Side-chain changes in a minibinder against a Stanieria NADAR domain-containing protein

The starting design was a helical minibinder of 82 residues, which sat with its first and third helices against a helical patch of a NADAR domain-containing protein from Stanieria. All structures and outcomes described here were predicted by computation, and none was measured.

Target sequence: MTIYFYDAGENPYGCFSNFAFYRVQLSIFWCRTSEHYFQAQKFEGSSSTEREAKRNDFLLKEILAAKTPELAIALAENYRQFWRSDWEEVKDQIMHQGVLSKFNSHRDIRKILLSTGELEIVYHSPSDYYWGCGEDGTGDNKLGKILMSVRNILQKKTERLKNHPSASYRWWL

Starting binder sequence: PSREEIQELVKEAIRGVFADQVRGGGLTPETKRKVRRAAREAAKDPNLDPTTVRTVELLRDLAEDEGQPELVRMAEEVLRAQ

In silico complex, binder last:
Amino acid sequence: MTIYFYDAGENPYGCFSNFAFYRVQLSIFWCRTSEHYFQAQKFEGSSSTEREAKRNDFLLKEILAAKTPELAIALAENYRQFWRSDWEEVKDQIMHQGVLSKFNSHRDIRKILLSTGELEIVYHSPSDYYWGCGEDGTGDNKLGKILMSVRNILQKKTERLKNHPSASYRWWL
Amino acid sequence: PSREEIQELVKEAIRGVFADQVRGGGLTPETKRKVRRAAREAAKDPNLDPTTVRTVELLRDLAEDEGQPELVRMAEEVLRAQ
């Protein structure tokens, strides 16, 4: 029927949480979680000056060094004035990119995501009405929608690779 | 102090400058003390690692932005020793 997830420690769907420790690549860096990826991206993008580039490099590294996703969120919020100016325009695309990279890179959790078939996926956050459904279920569930979009992309990739099998694709399947 | 401790002092000073910039009231005396301490300790080591040198460069640039010629001079002295 409907798949609900919230806490990263839940079985089997806790791995859908941005707080689950599955590394995501950002340029030449590794992010501890997709949440670290999302928060660090607030300081990516074009810089108009060398001074801005140095500041953004420092802040990105501070985010990625955070031991927990909660610390990464808090650090990024402390420096809200320095977020990329287009953040609200790109944040959904950035989340989609991070989630796609996460499930494309980790076979074990990719199998869990694909096992959900065509079922609705809902981020059951009591407080998050944009990424989750909120306490009363009326939220936008953008993270759930992104997970379902990523699932579809990876289902199509699975079908393509099975129809053209090669030793180089076996690790992914 | 160790090289790792010097790096942390410089980072802490930069965090103080950024916090003051966000607040908008100019550098606090506490932040200026952090910058001076970081520069003094960094000046004791002519062989700082490249990451710390880049962080001191950022500190100098921030001190210049805040109109702090004493702090700029202290940061430049660290860089000249490298």
């Amino acid at each position: 029927m409907t798949i609900y997830f919230y806490d990263a420690g839940e079985n089997p769907y806790g791995c859908f949480s941005n707080f689950a420790f599955y590394r995501v690549q950002l340029s030449i860096f590794w992010c501890r979680t997709s949440e670290h990826y999302f928060q660090a991206q607030k300081f990516e993008g074009s810089s108009s000056t060398e001074r801005e580039a140095k500041r953004n490099d420092f802040l990105l590294k501070e985010i990625l060094a955070a031991k927990t996703p909660e610390l990464a969120i808090a650090l990024a919020e402390n420096y809200r004035q320095f977020w990329r100016s287009d953040w609200e325009e790109v944040k959904d695309q950035i989340m989609h990119q991070g989630v796609l990279s996460k499930f494309n890179s980790h076979r074990d959790i990719r199998k869990i995501l694909l096992s959900t078939g065509e079922l609705e996926i809902v981020y059951h956050s009591p407080s998050d009405y944009y990424w989750g459904c909120g306490e009363d279920g009326t939220g936008d569930n953008k993270l759930g929608k992104i997970l379902m979009s990523v699932r579809n992309i990876l289902q199509k990739k699975t079908e393509r690779l099975k129809n053209h099998p090669s030793a180089s694709y076996r690790w992914w399947l | 102090p160790s090289r790792e401790e010097i790096q942390e002092l410089v980072k802490e000073a930069i965090r103080g400058v950024f916090a003051d910039q966000v607040r908008g009231g100019g550098l606090t005396p506490e932040t200026k003390r952090k910058v001076r301490r970081a520069a003094r300790e960094a000046a004791k080591d002519p062989n700082l690692d490249p990451t710390t040198v880049r962080t001191v460069e950022l500190l100098r640039d921030l001190a210049e932005d805040e109109g702090q010629p004493e702090l700029v001079r202290m940061a430049e002295e660290v860089l000249r020793a490298q």

The target's Phe58 lay in the middle of the patch, surrounded by the binder's Lys11, Ile14, Phe18 and Leu58. Binder Phe18 also reached target Arg55, Leu59, Tyr79 and Phe82, while binder Val22 met target Gln81. Charged groups bordered this center. Binder Arg15 formed a salt bridge with target Glu62, binder Asp61 with target Lys54, and binder Glu64 and Asp65 with target Arg51. The binder's Arg54 and Arg60 sat near like charges, the target's Lys61 and Lys54 respectively.

Trial 1 made the change Asp65Glu in helix 3, where the aspartate rested against target Arg51 and paired with its charge. Computed binding stayed about level, so the starting design was retained. The glutamate still touched Arg51 but formed no salt bridge, which suggested that this particular pairing contributed little.

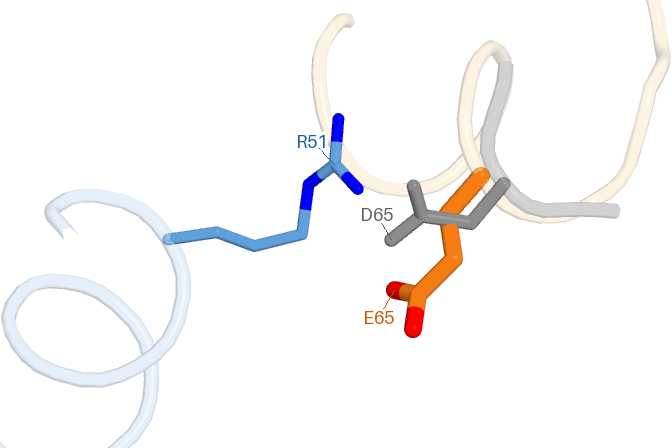
Asp65Glu beside target Arg51, with the old side chain in gray, the new one in orange and the target in blue. Dashes in these pictures mark polar contacts in a single prediction; some don't hold up in repeat predictions, and the text doesn't count them.

Trial 2 tested the neighboring position with Glu64Met, replacing another salt-bridge partner of target Arg51. Computed binding went down, and the change was dropped. The variant could not be placed reliably on the target, so its contacts were unknown. Methionine has roughly the reach of glutamate but no charge, and a nonpolar group may have been a poor match for this charged edge.

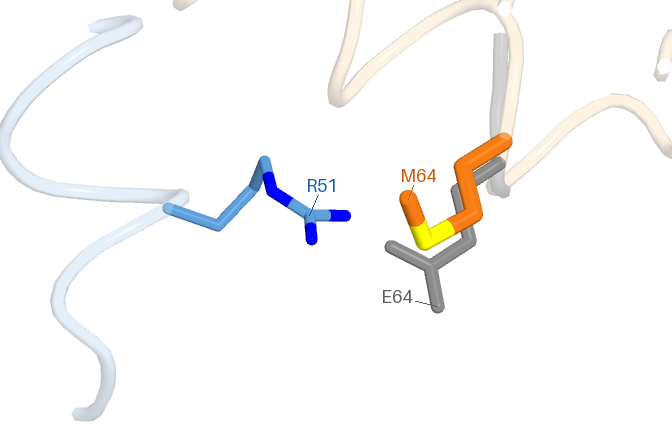
Glu64Met, shown with target Arg51.

Trial 3 introduced Arg15Trp in helix 1, where the arginine had paired with target Glu62. This sent computed binding down, and arginine stayed. No dependable arrangement of the complex emerged. Losing the complementary charge was one plausible cause, and having to accommodate a broad, rigid ring was another.

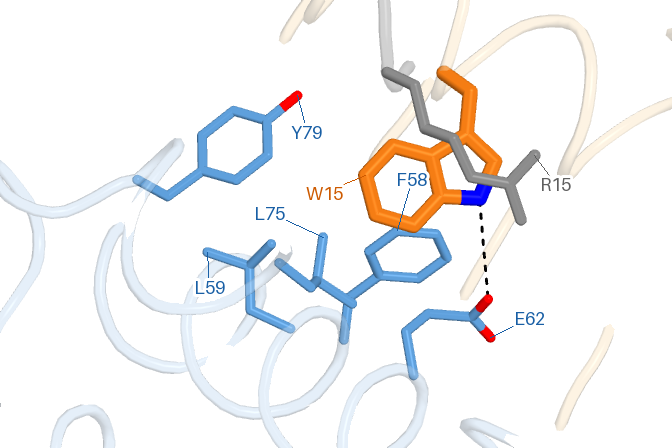
Arg15Trp among target Phe58, Leu59, Glu62, Leu75 and Tyr79.

In trial 4, Leu58Val shortened a helix 3 side chain that lay against target Phe58. Computed binding went down, so leucine was kept. The prediction left the binder's placement uncertain. Valine might have fallen short of the aromatic ring, and its branching close to the backbone also makes it less suited to a helix than leucine.

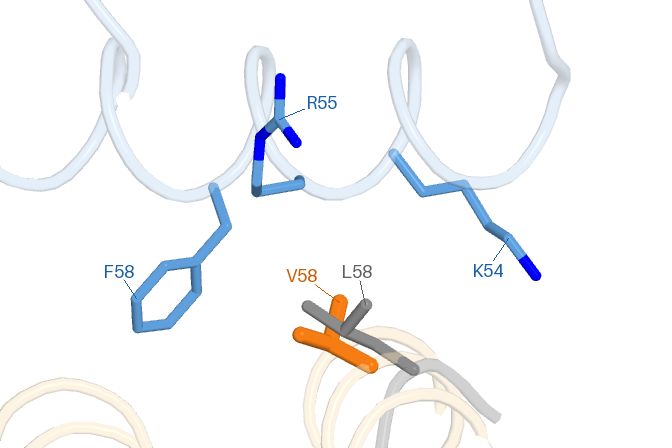
Leu58Val near target Lys54, Arg55 and Phe58.

Trial 5 was Asp61Phe, at a helix 3 aspartate that touched target Arg51 and made a salt bridge with target Lys54. The variant was set aside because computed binding went down. Its position on the target was too doubtful to give contacts, but a phenyl ring cannot form a salt bridge, and the loss of an acid beside these basic residues was a likely cost.

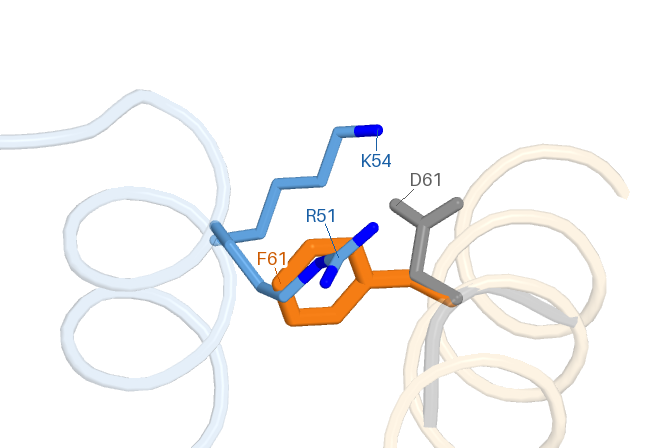
Asp61Phe laid onto the earlier design's pose, with target Arg51 and Lys54.

Trial 6 brought Thr55Tyr to helix 3, where the threonine only grazed target Phe58. Computed binding went up, making this the best design so far. The tyrosine settled against Phe58, and elsewhere binder Asp61 gained a salt bridge with target Arg51. The larger aromatic side chain probably covered nonpolar surface that threonine could hardly reach, though the added charge pair may also have helped.

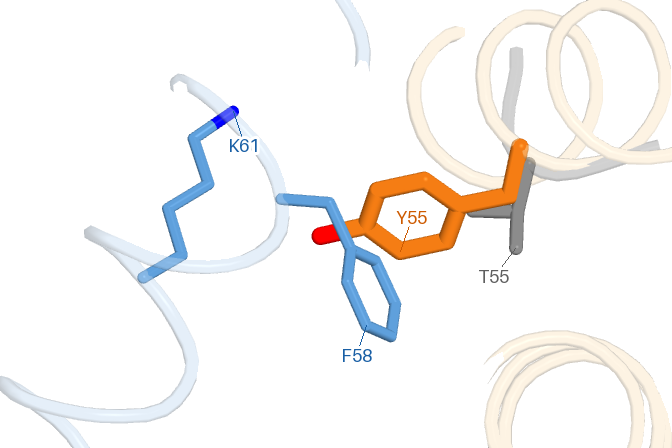
Thr55Tyr with target Phe58 and Lys61.

Trial 7 added Ala43Ile to the Tyr55 design, at a helix 2 position with no lasting contact with the target. Computed binding was essentially unchanged, and alanine remained. Isoleucine made no lasting contact either, so the extra nonpolar bulk presumably lay too far from the interface to matter.

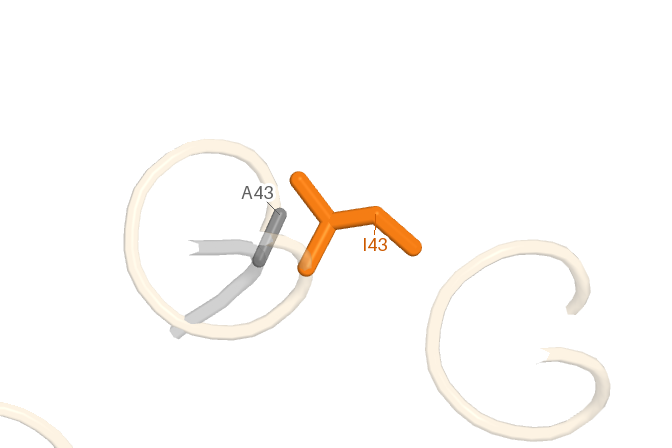
Ala43Ile, with no target residue close enough to be drawn.

Trial 8 made the change Lys11Ala in helix 1. In the best design so far, this lysine leaned on target Phe58 and also formed a salt bridge with target Glu62. Computed binding went up, and Ala11 was carried forward with Tyr55. Alanine kept the Phe58 contact without the salt bridge, and binder Glu64 lost its pairing with target Arg51 as well. The contacts alone did not explain the gain. Possibly a small, helix-favoring residue fitted beside the ring more easily than a long, flexible one.

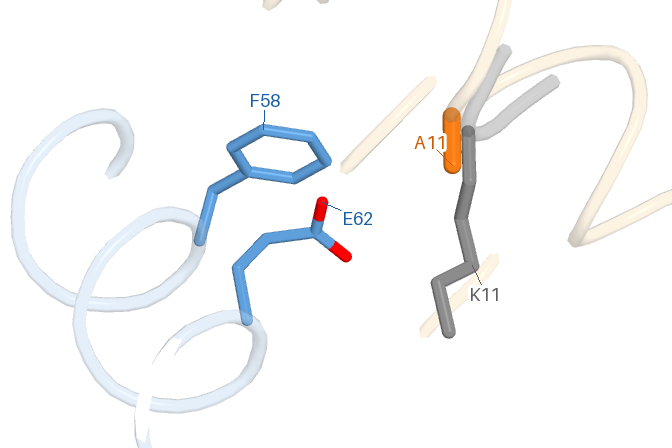
Lys11Ala beside target Phe58 and Glu62.

Trial 9 tested Ile14Thr, one turn along helix 1, where the isoleucine was also in contact with target Phe58. Computed binding went down sharply, and the change was discarded. Threonine still touched the ring, but it is smaller and carries a hydroxyl group. It probably supplied less nonpolar surface while placing a polar group where water was scarce, so the same contact could have been worth much less.

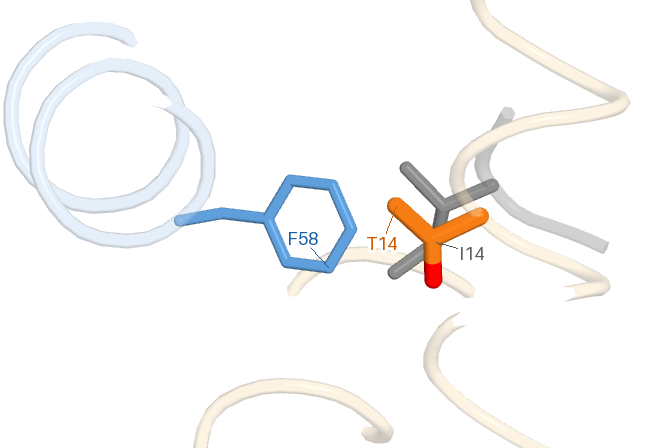
Ile14Thr next to target Phe58.

In trial 10, Ala11Ile replaced the recently introduced alanine that sat against target Phe58. With this change computed binding went down, so Ala11 stayed. Isoleucine touched the same ring. Since alanine had outperformed both a long charged residue and a branched nonpolar one, small size seemed to matter more here than hydrophobicity.

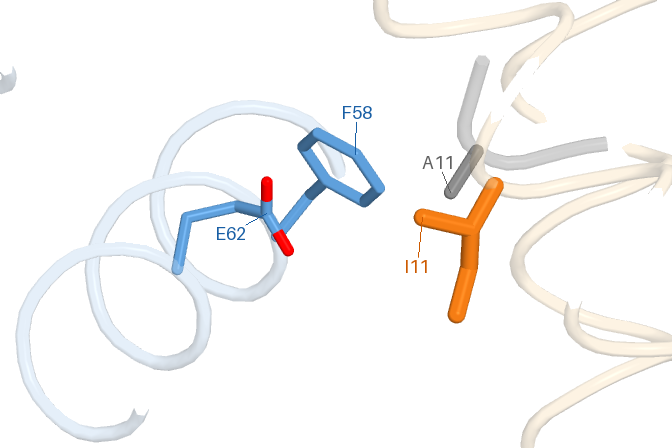
Ala11Ile, shown with target Phe58 and Glu62.

Trial 11 introduced Glu57Ser in helix 3, where the glutamate lay against target Lys54 without forming a salt bridge. Computed binding went up by a large margin, and Ser57 joined Ala11 and Tyr55 in the best design so far. The serine made a hydrogen bond to Lys54. Binder Glu64 regained its salt bridge with target Arg51, and binder Arg60 now sat near the like charge of target Arg51 instead of Lys54. A short polar side chain may have met the lysine with better geometry, although its effect could not be separated from the shifts around it.

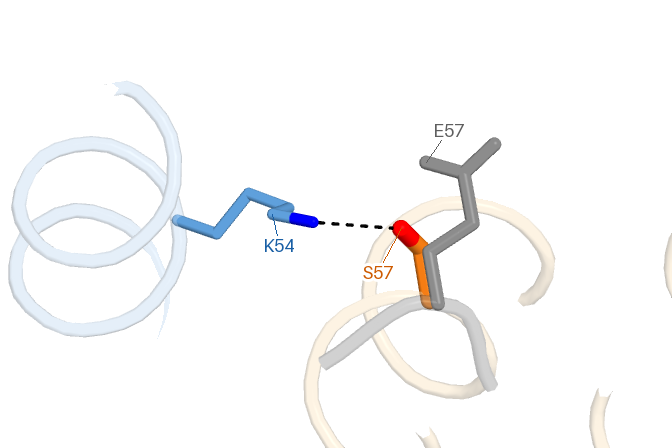
Glu57Ser beside target Lys54.

Trial 12 was Val22Lys, at a helix 1 valine that by then only brushed target Gln81. Computed binding went up, and the lysine was carried forward too. It formed hydrogen bonds with both the side chain and the backbone of target Asn78, while binder Thr51 gained a hydrogen bond to target Lys61. Lysine's length and terminal amino group likely let it reach polar partners unavailable to valine.

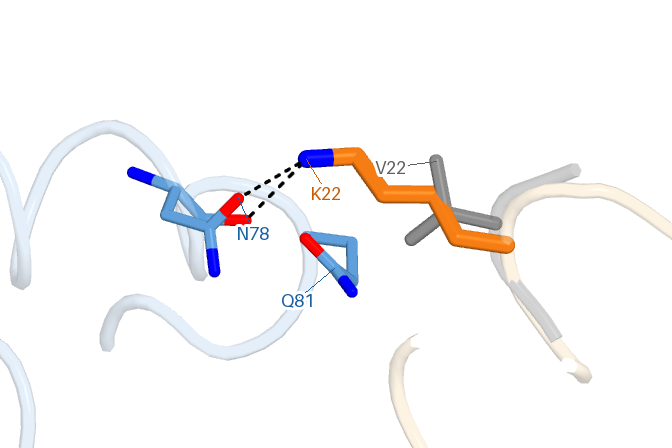
Val22Lys with target Asn78 and Gln81.

Trial 13 made the change Glu64Asp, shortening the helix 3 acid that paired with target Arg51. Computed binding held about steady, and glutamate was retained. The aspartate had no persistent target contact, so the salt bridge itself appeared dispensable. Taken with the decline for methionine, this hinted that acidic or polar character mattered more at this position than a direct pairing.

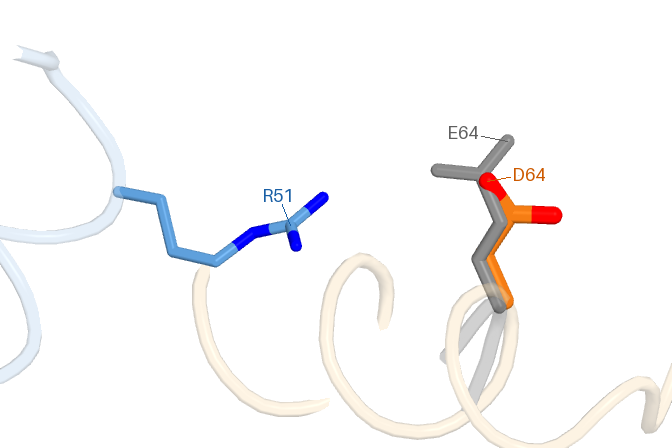
Glu64Asp near target Arg51.

Trial 14 tested Leu58Arg in helix 3, where the leucine was now nestled among target Lys54, Arg55 and Phe58. Computed binding went down steeply, and leucine stayed. There was no trustworthy placement from which to read new contacts. Arginine would probably have pushed a long, positive side chain into a snug site flanked by positive residues. Together with the valine result, this suggested that both leucine's shape and its nonpolar character suited the site.

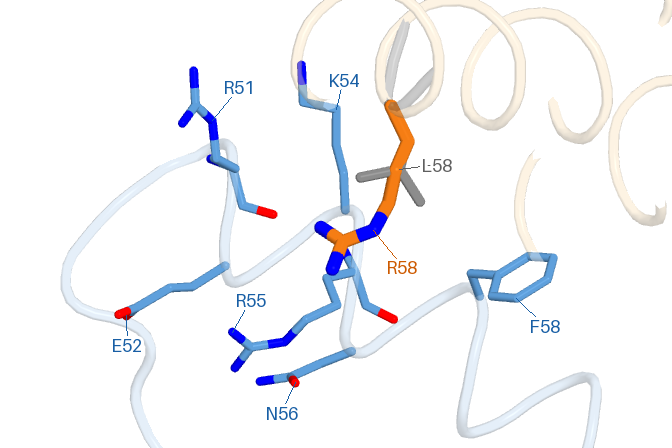
Leu58Arg laid onto the earlier design's pose, with target residues including Arg51, Lys54, Arg55 and Phe58.

Trial 15 repeated Asp61Phe on the best design so far, in which the aspartate touched target Arg51 and formed salt bridges with both Arg51 and Lys54. Computed binding went down a long way, and the change was rejected. The ring lay against target Glu50, Arg51 and Lys54, but the salt bridges were gone. The hydrogen bonds from binder Ser57 to target Lys54 and from binder Thr51 to target Lys61 also disappeared, while binder Arg54 left target Lys54 and came near the like charge of Lys61. Both trials of this change implied that aromatic bulk could not replace the acid, which may also have steadied neighboring polar contacts.

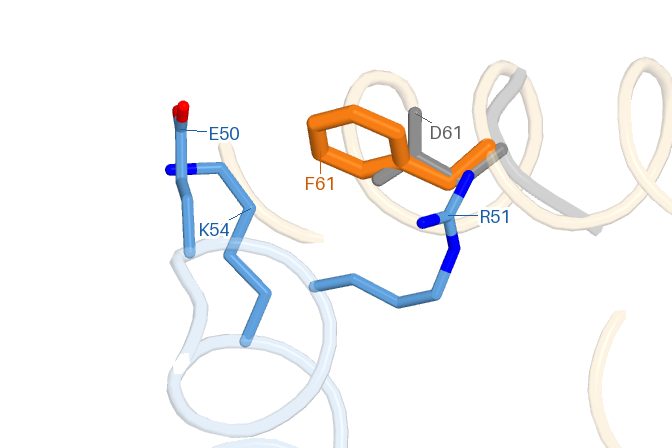
Asp61Phe among target Glu50, Arg51 and Lys54.

The best design overall was the one from trial 12, carrying Lys11Ala + Val22Lys + Thr55Tyr + Glu57Ser. Its computed binding had gone up greatly from the start, and its interface was predicted with confidence.

Final binder sequence: PSREEIQELVAEAIRGVFADQKRGGGLTPETKRKVRRAAREAAKDPNLDPTTVRYVSLLRDLAEDEGQPELVRMAEEVLRAQ

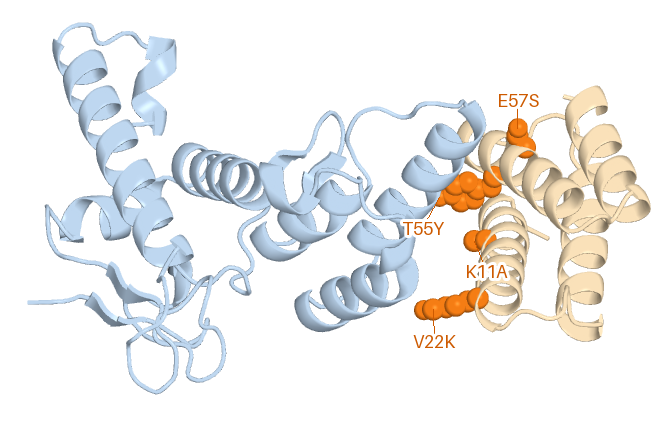
The whole final complex, with the target in pale blue, the binder in pale orange and the side chains that differ from the start as orange spheres.

For this target, the predictions favored a closely fitted, largely nonpolar surround for its Phe58. On the binder, that meant a small alanine at position 11, isoleucine at 14, an aromatic tyrosine at 55 and leucine at 58, together with Phe18, which made broad contact but was never varied. Around that center they favored matched polar groups: binder Arg15 facing target Glu62, binder Asp61 between target Arg51 and Lys54, a short hydrogen-bonding residue at 57 for target Lys54, and a long donor at 22 for target Asn78. Binder positions 64 and 65 accepted either acid, and added bulk at the distant position 43 made little difference. The choices to avoid, by these predictions, were larger residues at 11, a smaller polar one at 14, a shorter or positively charged one at 58, and nonpolar replacements for the charges at 15, 61 and 64.